A phenylalanine on one β-strand of the target, a DUF3168 domain-containing protein from Sphingomonas, offers an aromatic surface amid the threonines and charged residues of the site. A helical minibinder of 63 residues was modelled against these strands and altered one substitution at a time, each mutant being compared with the baseline, the best design up to that point. All structures and changes in binding were computational predictions, and none was checked by measurement.

Target sequence: MSSPIAAAELGIFDALSAGVTLAPVFQDVPDGTTAPIVILAELSGDPIGGKGSRSLRLSLTVTTEVWQEQRQPILDLQEEVRVAIDGRKLLVDGYEVTMISAGSEARQVGPAQYFGTSTFDGFVTPA

Starting binder sequence: MEEIELSPAQRAAFNQVYKALVRSRGLDLPEPESPAEGLELMERATPRGFRTLRRMVRMFERR

This is the structural model for those sequences.
Amino acid sequence: MSSPIAAAELGIFDALSAGVTLAPVFQDVPDGTTAPIVILAELSGDPIGGKGSRSLRLSLTVTTEVWQEQRQPILDLQEEVRVAIDGRKLLVDGYEVTMISAGSEARQVGPAQYFGTSTFDGFVTPA
Amino acid sequence: MEEIELSPAQRAAFNQVYKALVRSRGLDLPEPESPAEGLELMERATPRGFRTLRRMVRMFERR
């Protein structure tokens, strides 16, 4: 049985990879990688419940980048990210992970370059 | 400190990710005065957060 945070990481990564079609999803980005990309940038957990509880409250940050002159492609990519995990029950390694979208932003960071951030809040509990 | 040149929009994106990392980890870190300072502060606080920001900067610099 893995740790709850490790199970959450795996479950979220697998769900993003399965649901996102417009870009590869990375936890660690290889040198030389180009856009479009999705990065599982940060996942953290705070214990909830009494001592000995294996449940965590989770915070997730996912980043996105596209090299396009138009805004729509990054919005499409962010929607795939949201749909892949928002409100879903993810069962992994004896845990249940649930993440709820807490918002997203996208901005143009160059002439043909958009960067986005999507945040989620959730929980991981023993299943 | 490294010399890092980011456009105003790239700097805003850098700062947004920095703040998200600070919040998610409950860190007590100041807003950085430069991208290089931000990377230095994050490296001491969280190696994963540091790698995220560094990769972000490297992708921005290549464009």

Q16A, in the binder's first helix, produced a large predicted gain and became the baseline. Glutamine had hydrogen-bonded to the target's E105 and R107, whereas alanine only grazed them and T117. Binder Q10 and V17 also lost contacts, so the visible changes did not explain the gain.

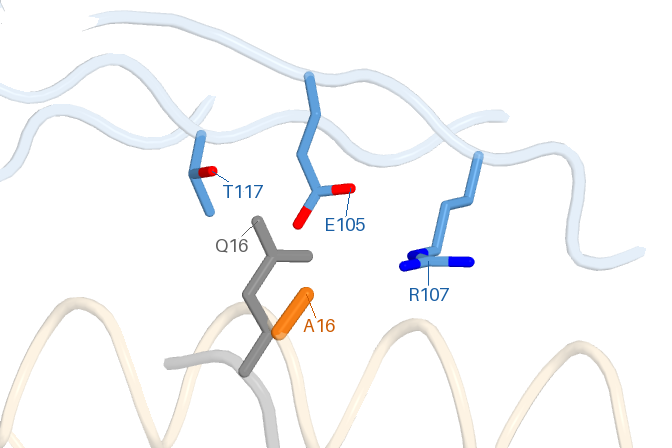
Q16A beside target E105, R107 and T117, with the old side chain in gray, the new one in orange and target residues in blue. In every panel, a dashed line is a polar contact in that particular model; the description keeps to bonds found in a majority of the models.

G49T, in the third helix, ranked far worse and was discarded. Glycine had lain just within reach of target A41 and E42, and the mutant could not be placed reliably. A branched side chain probably had no room so near the strand.

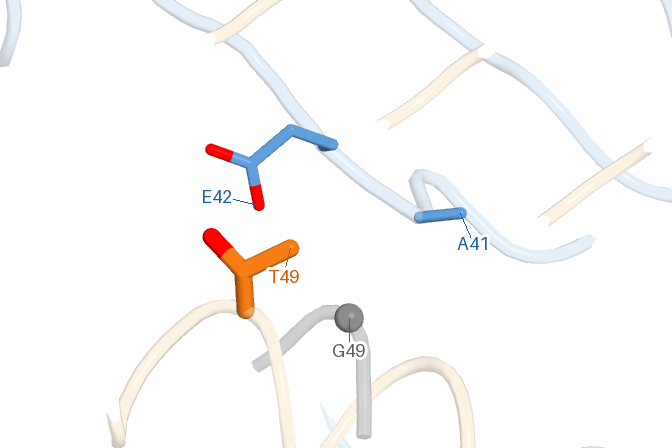
G49T beside target A41 and E42.

V17H, in the first helix, also underperformed heavily in silico. Histidine kept valine's contact with target T117 and added F115, but binder L21 lost its packing on target A41 and T61, and binder F60 left F115. The polar ring may have unsettled these nonpolar neighbors.

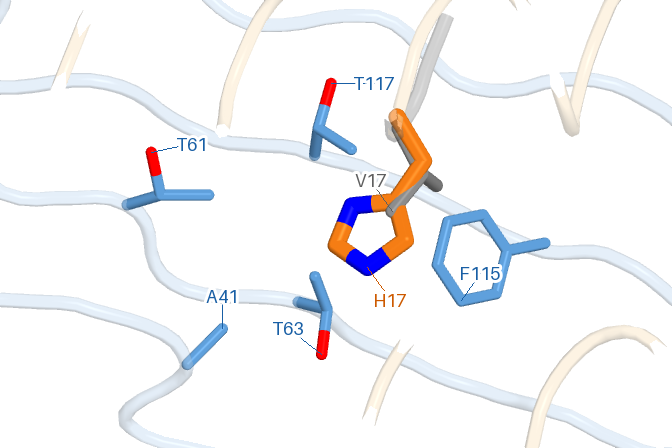
V17H with target A41, T61, T63, F115 and T117.

M59T, late in the third helix, was computed to be favorable and was carried forward. Methionine had rested on target E65, W67 and F115, its backbone bonded to Q113. Threonine gave up that packing but hydrogen-bonded to Q113, suggesting that a short polar side chain suited this edge of the site.

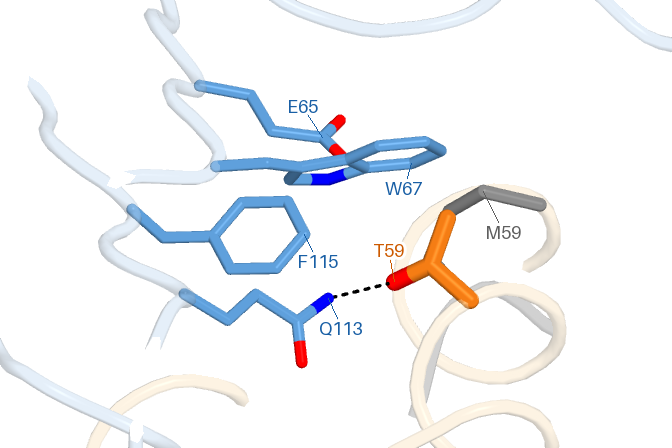
M59T with target E65, W67, Q113 and F115.

R25A, in the first helix, ranked better and joined the baseline. Arginine's salt bridge to target E42 disappeared, although alanine still touched that residue, and binder S24 gained packing on target L60 and T61. Removing the long side chain may have let the helix settle closer.

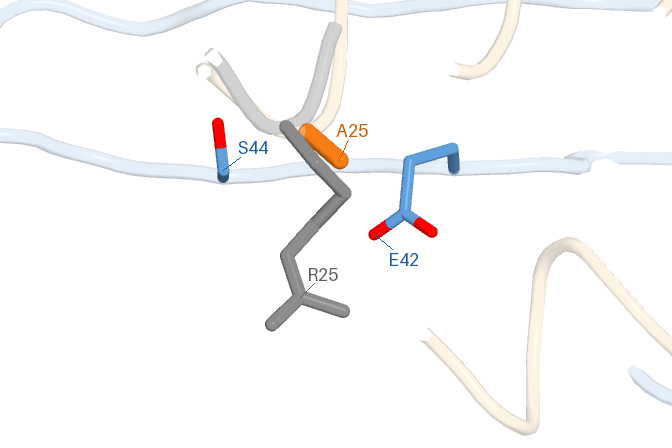
R25A near target E42 and S44.

A predicted loss followed R55M, in the third helix. Arginine had packed on target V29 and I37, hydrogen-bonded to the T33 backbone and formed a salt bridge with E65. Methionine kept I37 and reached F115, but the added nonpolar contact apparently could not replace the charged, hydrogen-bonding tip.

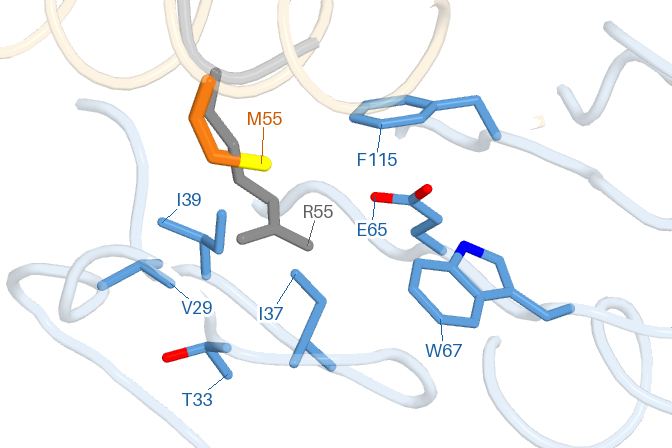
R55M among target V29, T33, I37, E65 and F115.

A13K, in the first helix, was computed to be strongly unfavorable. Alanine had lain against target R107, and with lysine no dependable binding geometry emerged. Crowding or repulsion between two positive side chains could have been responsible.

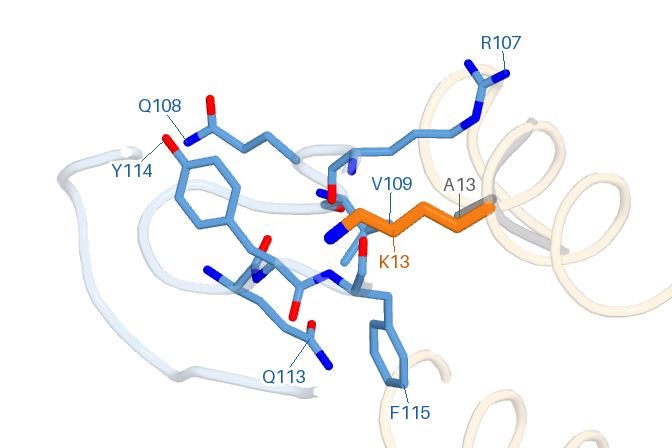
A13K laid onto the earlier design's pose, near target R107, V109 and F115.

V17I ranked about level with the baseline and was not adopted. Isoleucine preserved valine's packing on target T117 and extended to F115. Histidine had touched the same pair, so side-chain shape and polarity seemed to matter more here than reaching F115.

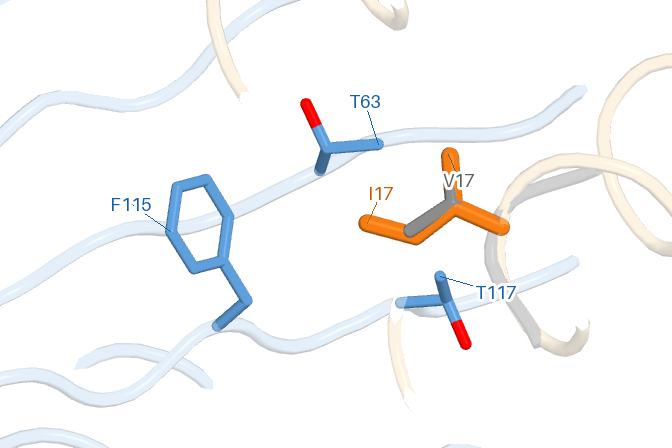
V17I with target T63, F115 and T117.

A16I was likewise computed to be neutral, and alanine stayed. Isoleucine added target E105 to the existing contact with R107, while binder A12 lost its own contact with R107. Position 16 evidently had room for a larger residue but did not reward this one.

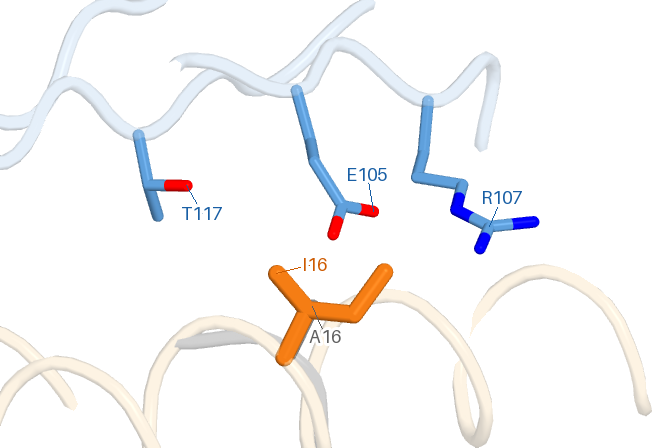
A16I beside target E105, R107 and T117.

S24V, in the first helix, brought a large predicted loss. Valine retained the packing on target E42, S59, L60 and T61 and the backbone bond to S44. It could not reproduce serine's hydrogen bonds to the L60 and T61 backbone or the T61 side chain, making the missing hydroxyl the likely cause.

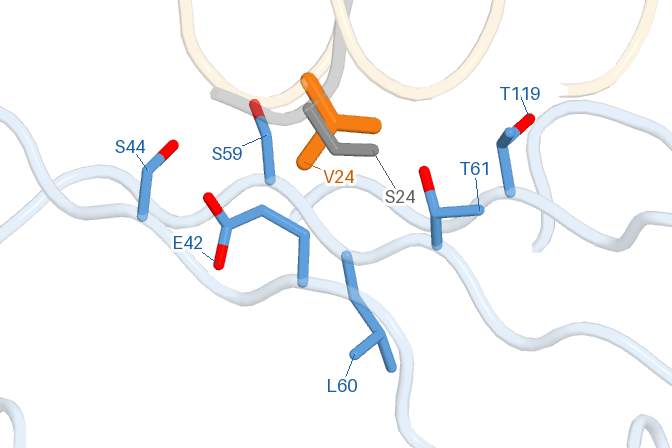
S24V among target E42, S44, S59, L60 and T61.

G49I ranked far below the baseline. Isoleucine packed on target A41 and E42, which glycine had only brushed, but binder R48 lost its packing on target L40, binder R23 its salt bridge to D121, and binder A12 its contact with R107. As with threonine, added bulk probably obstructed the helix's approach.

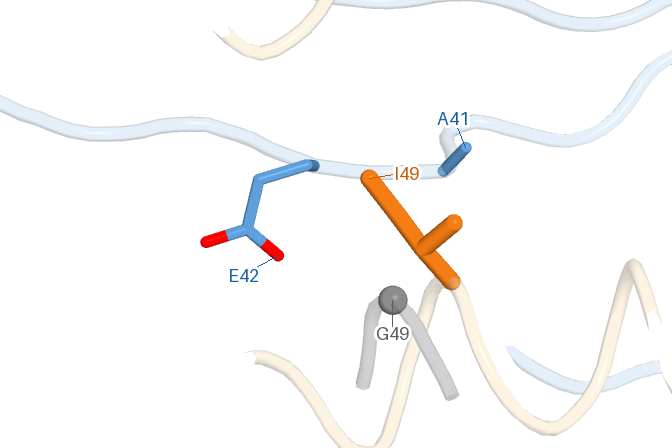
G49I beside target A41 and E42.

F60W, near the end of the third helix, underperformed in silico. Both rings packed on target V109 and F115, and binder Q10 gained a hydrogen bond to the V109 backbone. These contacts left the loss unexplained, though the larger indole may have fitted less well.

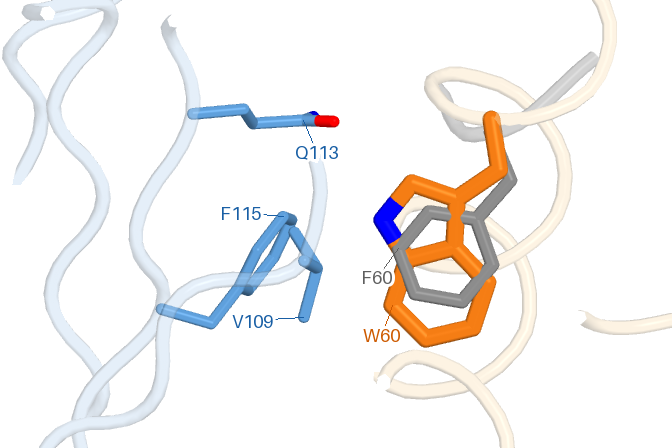
F60W with target V109, Q113 and F115.

For L21F, in the first helix, the predicted loss was large. Leucine had packed on target A41 and T61, whereas phenylalanine touched A41 and E42. Binder S24 lost its hydrogen bonds to the target backbone at L60 and T61, so the ring may have displaced this polar anchor.

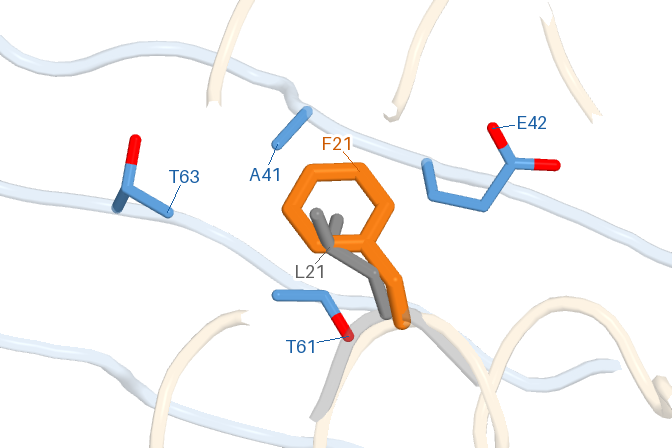
L21F with target A41, E42, T61 and T63.

T59M, which restored the binder's original methionine, ranked worse. The hydrogen bond to target Q113 gave way to packing on W67. This agreed with the earlier forward substitution and supported a preference for threonine.

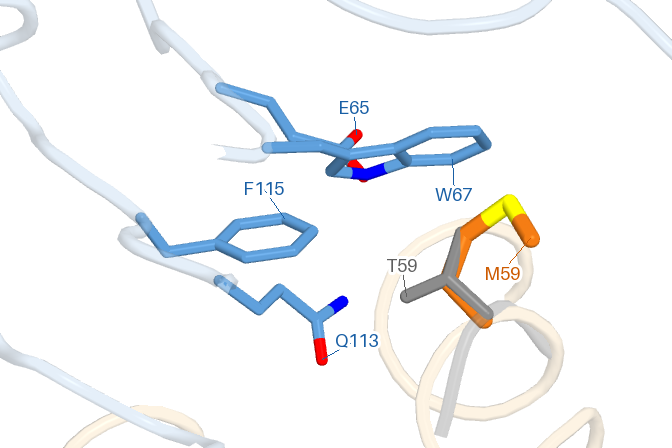
T59M with target E65, W67, Q113 and F115.

T46S, in the loop before the third helix, made no appreciable predicted difference and was not kept. Both residues hydrogen-bonded to target E42. Although binder T52 lost contact with target T63, the threonine methyl group appeared dispensable.

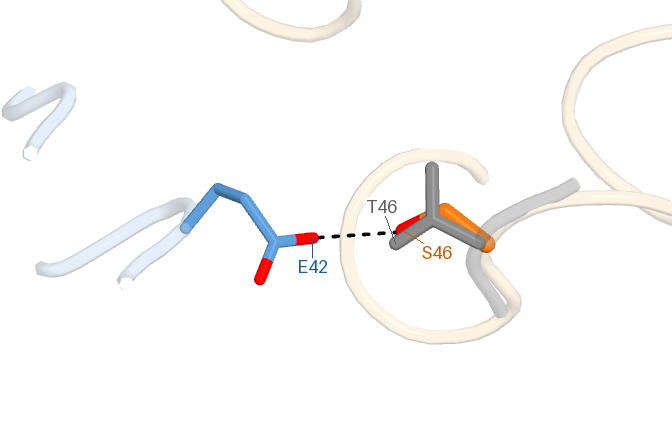
T46S beside target E42.

R55K was computed to be unfavorable. Lysine maintained the contacts with target V29, T33 and E65, including the salt bridge, but no longer packed on I37, and binder T59 lost its bond to Q113. Together with the methionine mutant, this suggested that arginine's charge and broad guanidinium group both contributed.

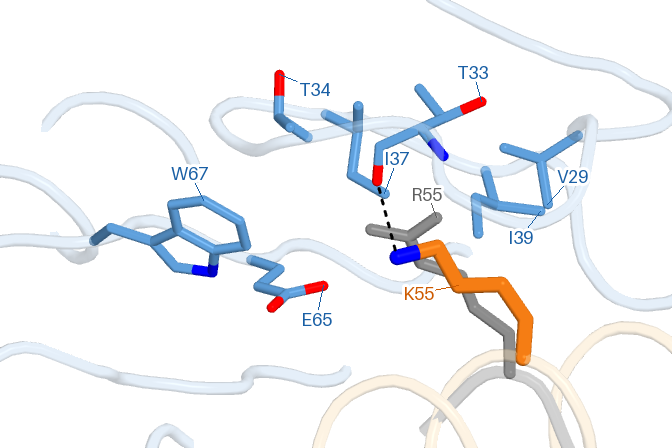
R55K among target V29, T33, I37 and E65.

A16Q, another reversion, performed much like the baseline in silico, so alanine remained. Where alanine had packed only on target R107, glutamine hydrogen-bonded to R107, T117 and the E105 backbone without evident benefit. The large advantage first computed for alanine did not recur and may have depended on the surrounding sequence.

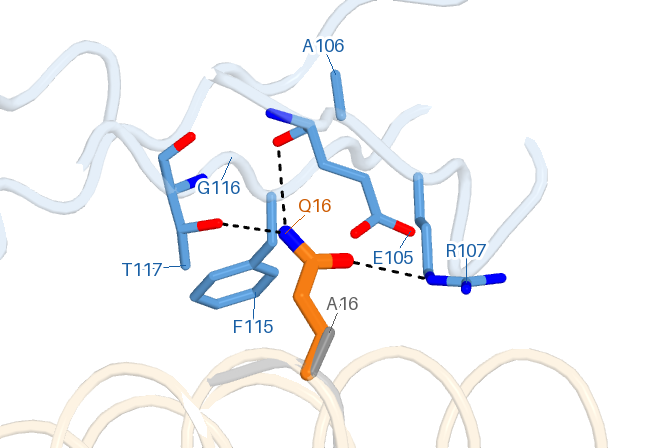
A16Q with target E105, R107 and T117.

R62V, at the end of the third helix, left the ranking essentially unchanged and was set aside. Neither side chain made lasting contact with the target, consistent with a position outside the interface.

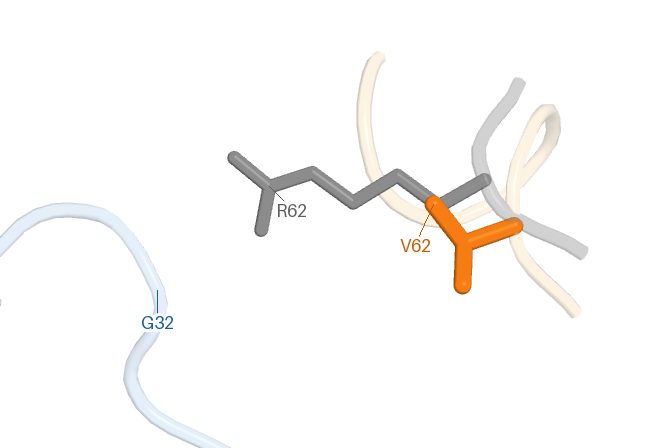
R62V with target G32.

A20F, in the first helix, gave a predicted loss. Phenylalanine kept alanine's backbone bond to target T61 and spread its packing from T117 to E105 and T119. However, binder V17 lost contact with T117 and binder S24 lost its bond to the L60 backbone, suggesting that the ring gained surface at its neighbors' expense.

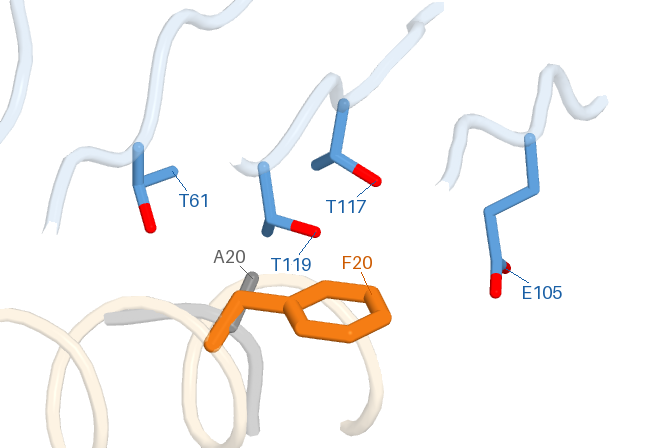
A20F with target T61, E105, T117 and T119.

The best design overall combined Q16A, M59T and R25A. It ranked far better than the starting binder, and its interface was predicted with confidence.

Final binder sequence: MEEIELSPAQRAAFNAVYKALVRSAGLDLPEPESPAEGLELMERATPRGFRTLRRMVRTFERR

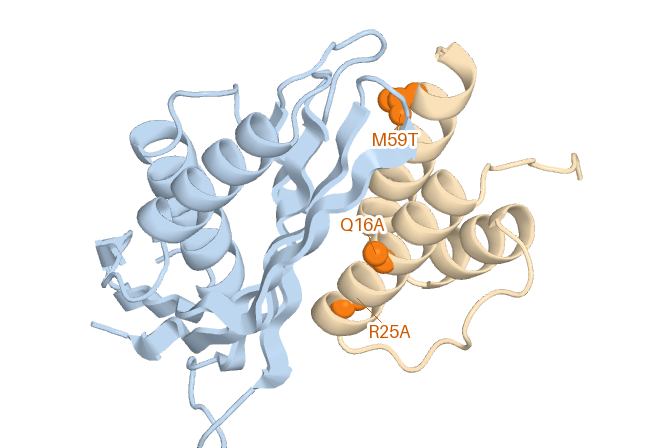
The final complex, with the target in pale blue, the binder in pale orange and the side chains that differ from the start as orange spheres.

The predictions favored a binder that lay close against the target's strands, with small residues wherever the helices came nearest: glycine at 49 over target A41 and E42, and alanine at 13 by R107, at 20 by T117 and at 25 by E42. Nonpolar packing was best served by valine or isoleucine at binder position 17, leucine at 21 against target A41 and T61, and phenylalanine at 60 against target V109 and F115.

The favored polar anchors on the binder were serine at 24, bonding to target L60 and T61, arginine at 55, spanning target T33, I37 and E65, and threonine at 59, bonding to target Q113. Binder R23, R48 and R51 formed modelled salt bridges to target D121, E9 and D28, but were never varied. Position 46 accepted either hydroxyl residue, 62 tolerated valine, and 16 accepted alanine, isoleucine or glutamine in the later baseline. The predictions argued against added bulk at 49, lysine at 13, histidine at 17, aromatic rings at 20 or 21, tryptophan at 60 and replacement of the polar anchors, even when the new side chain touched more of the target.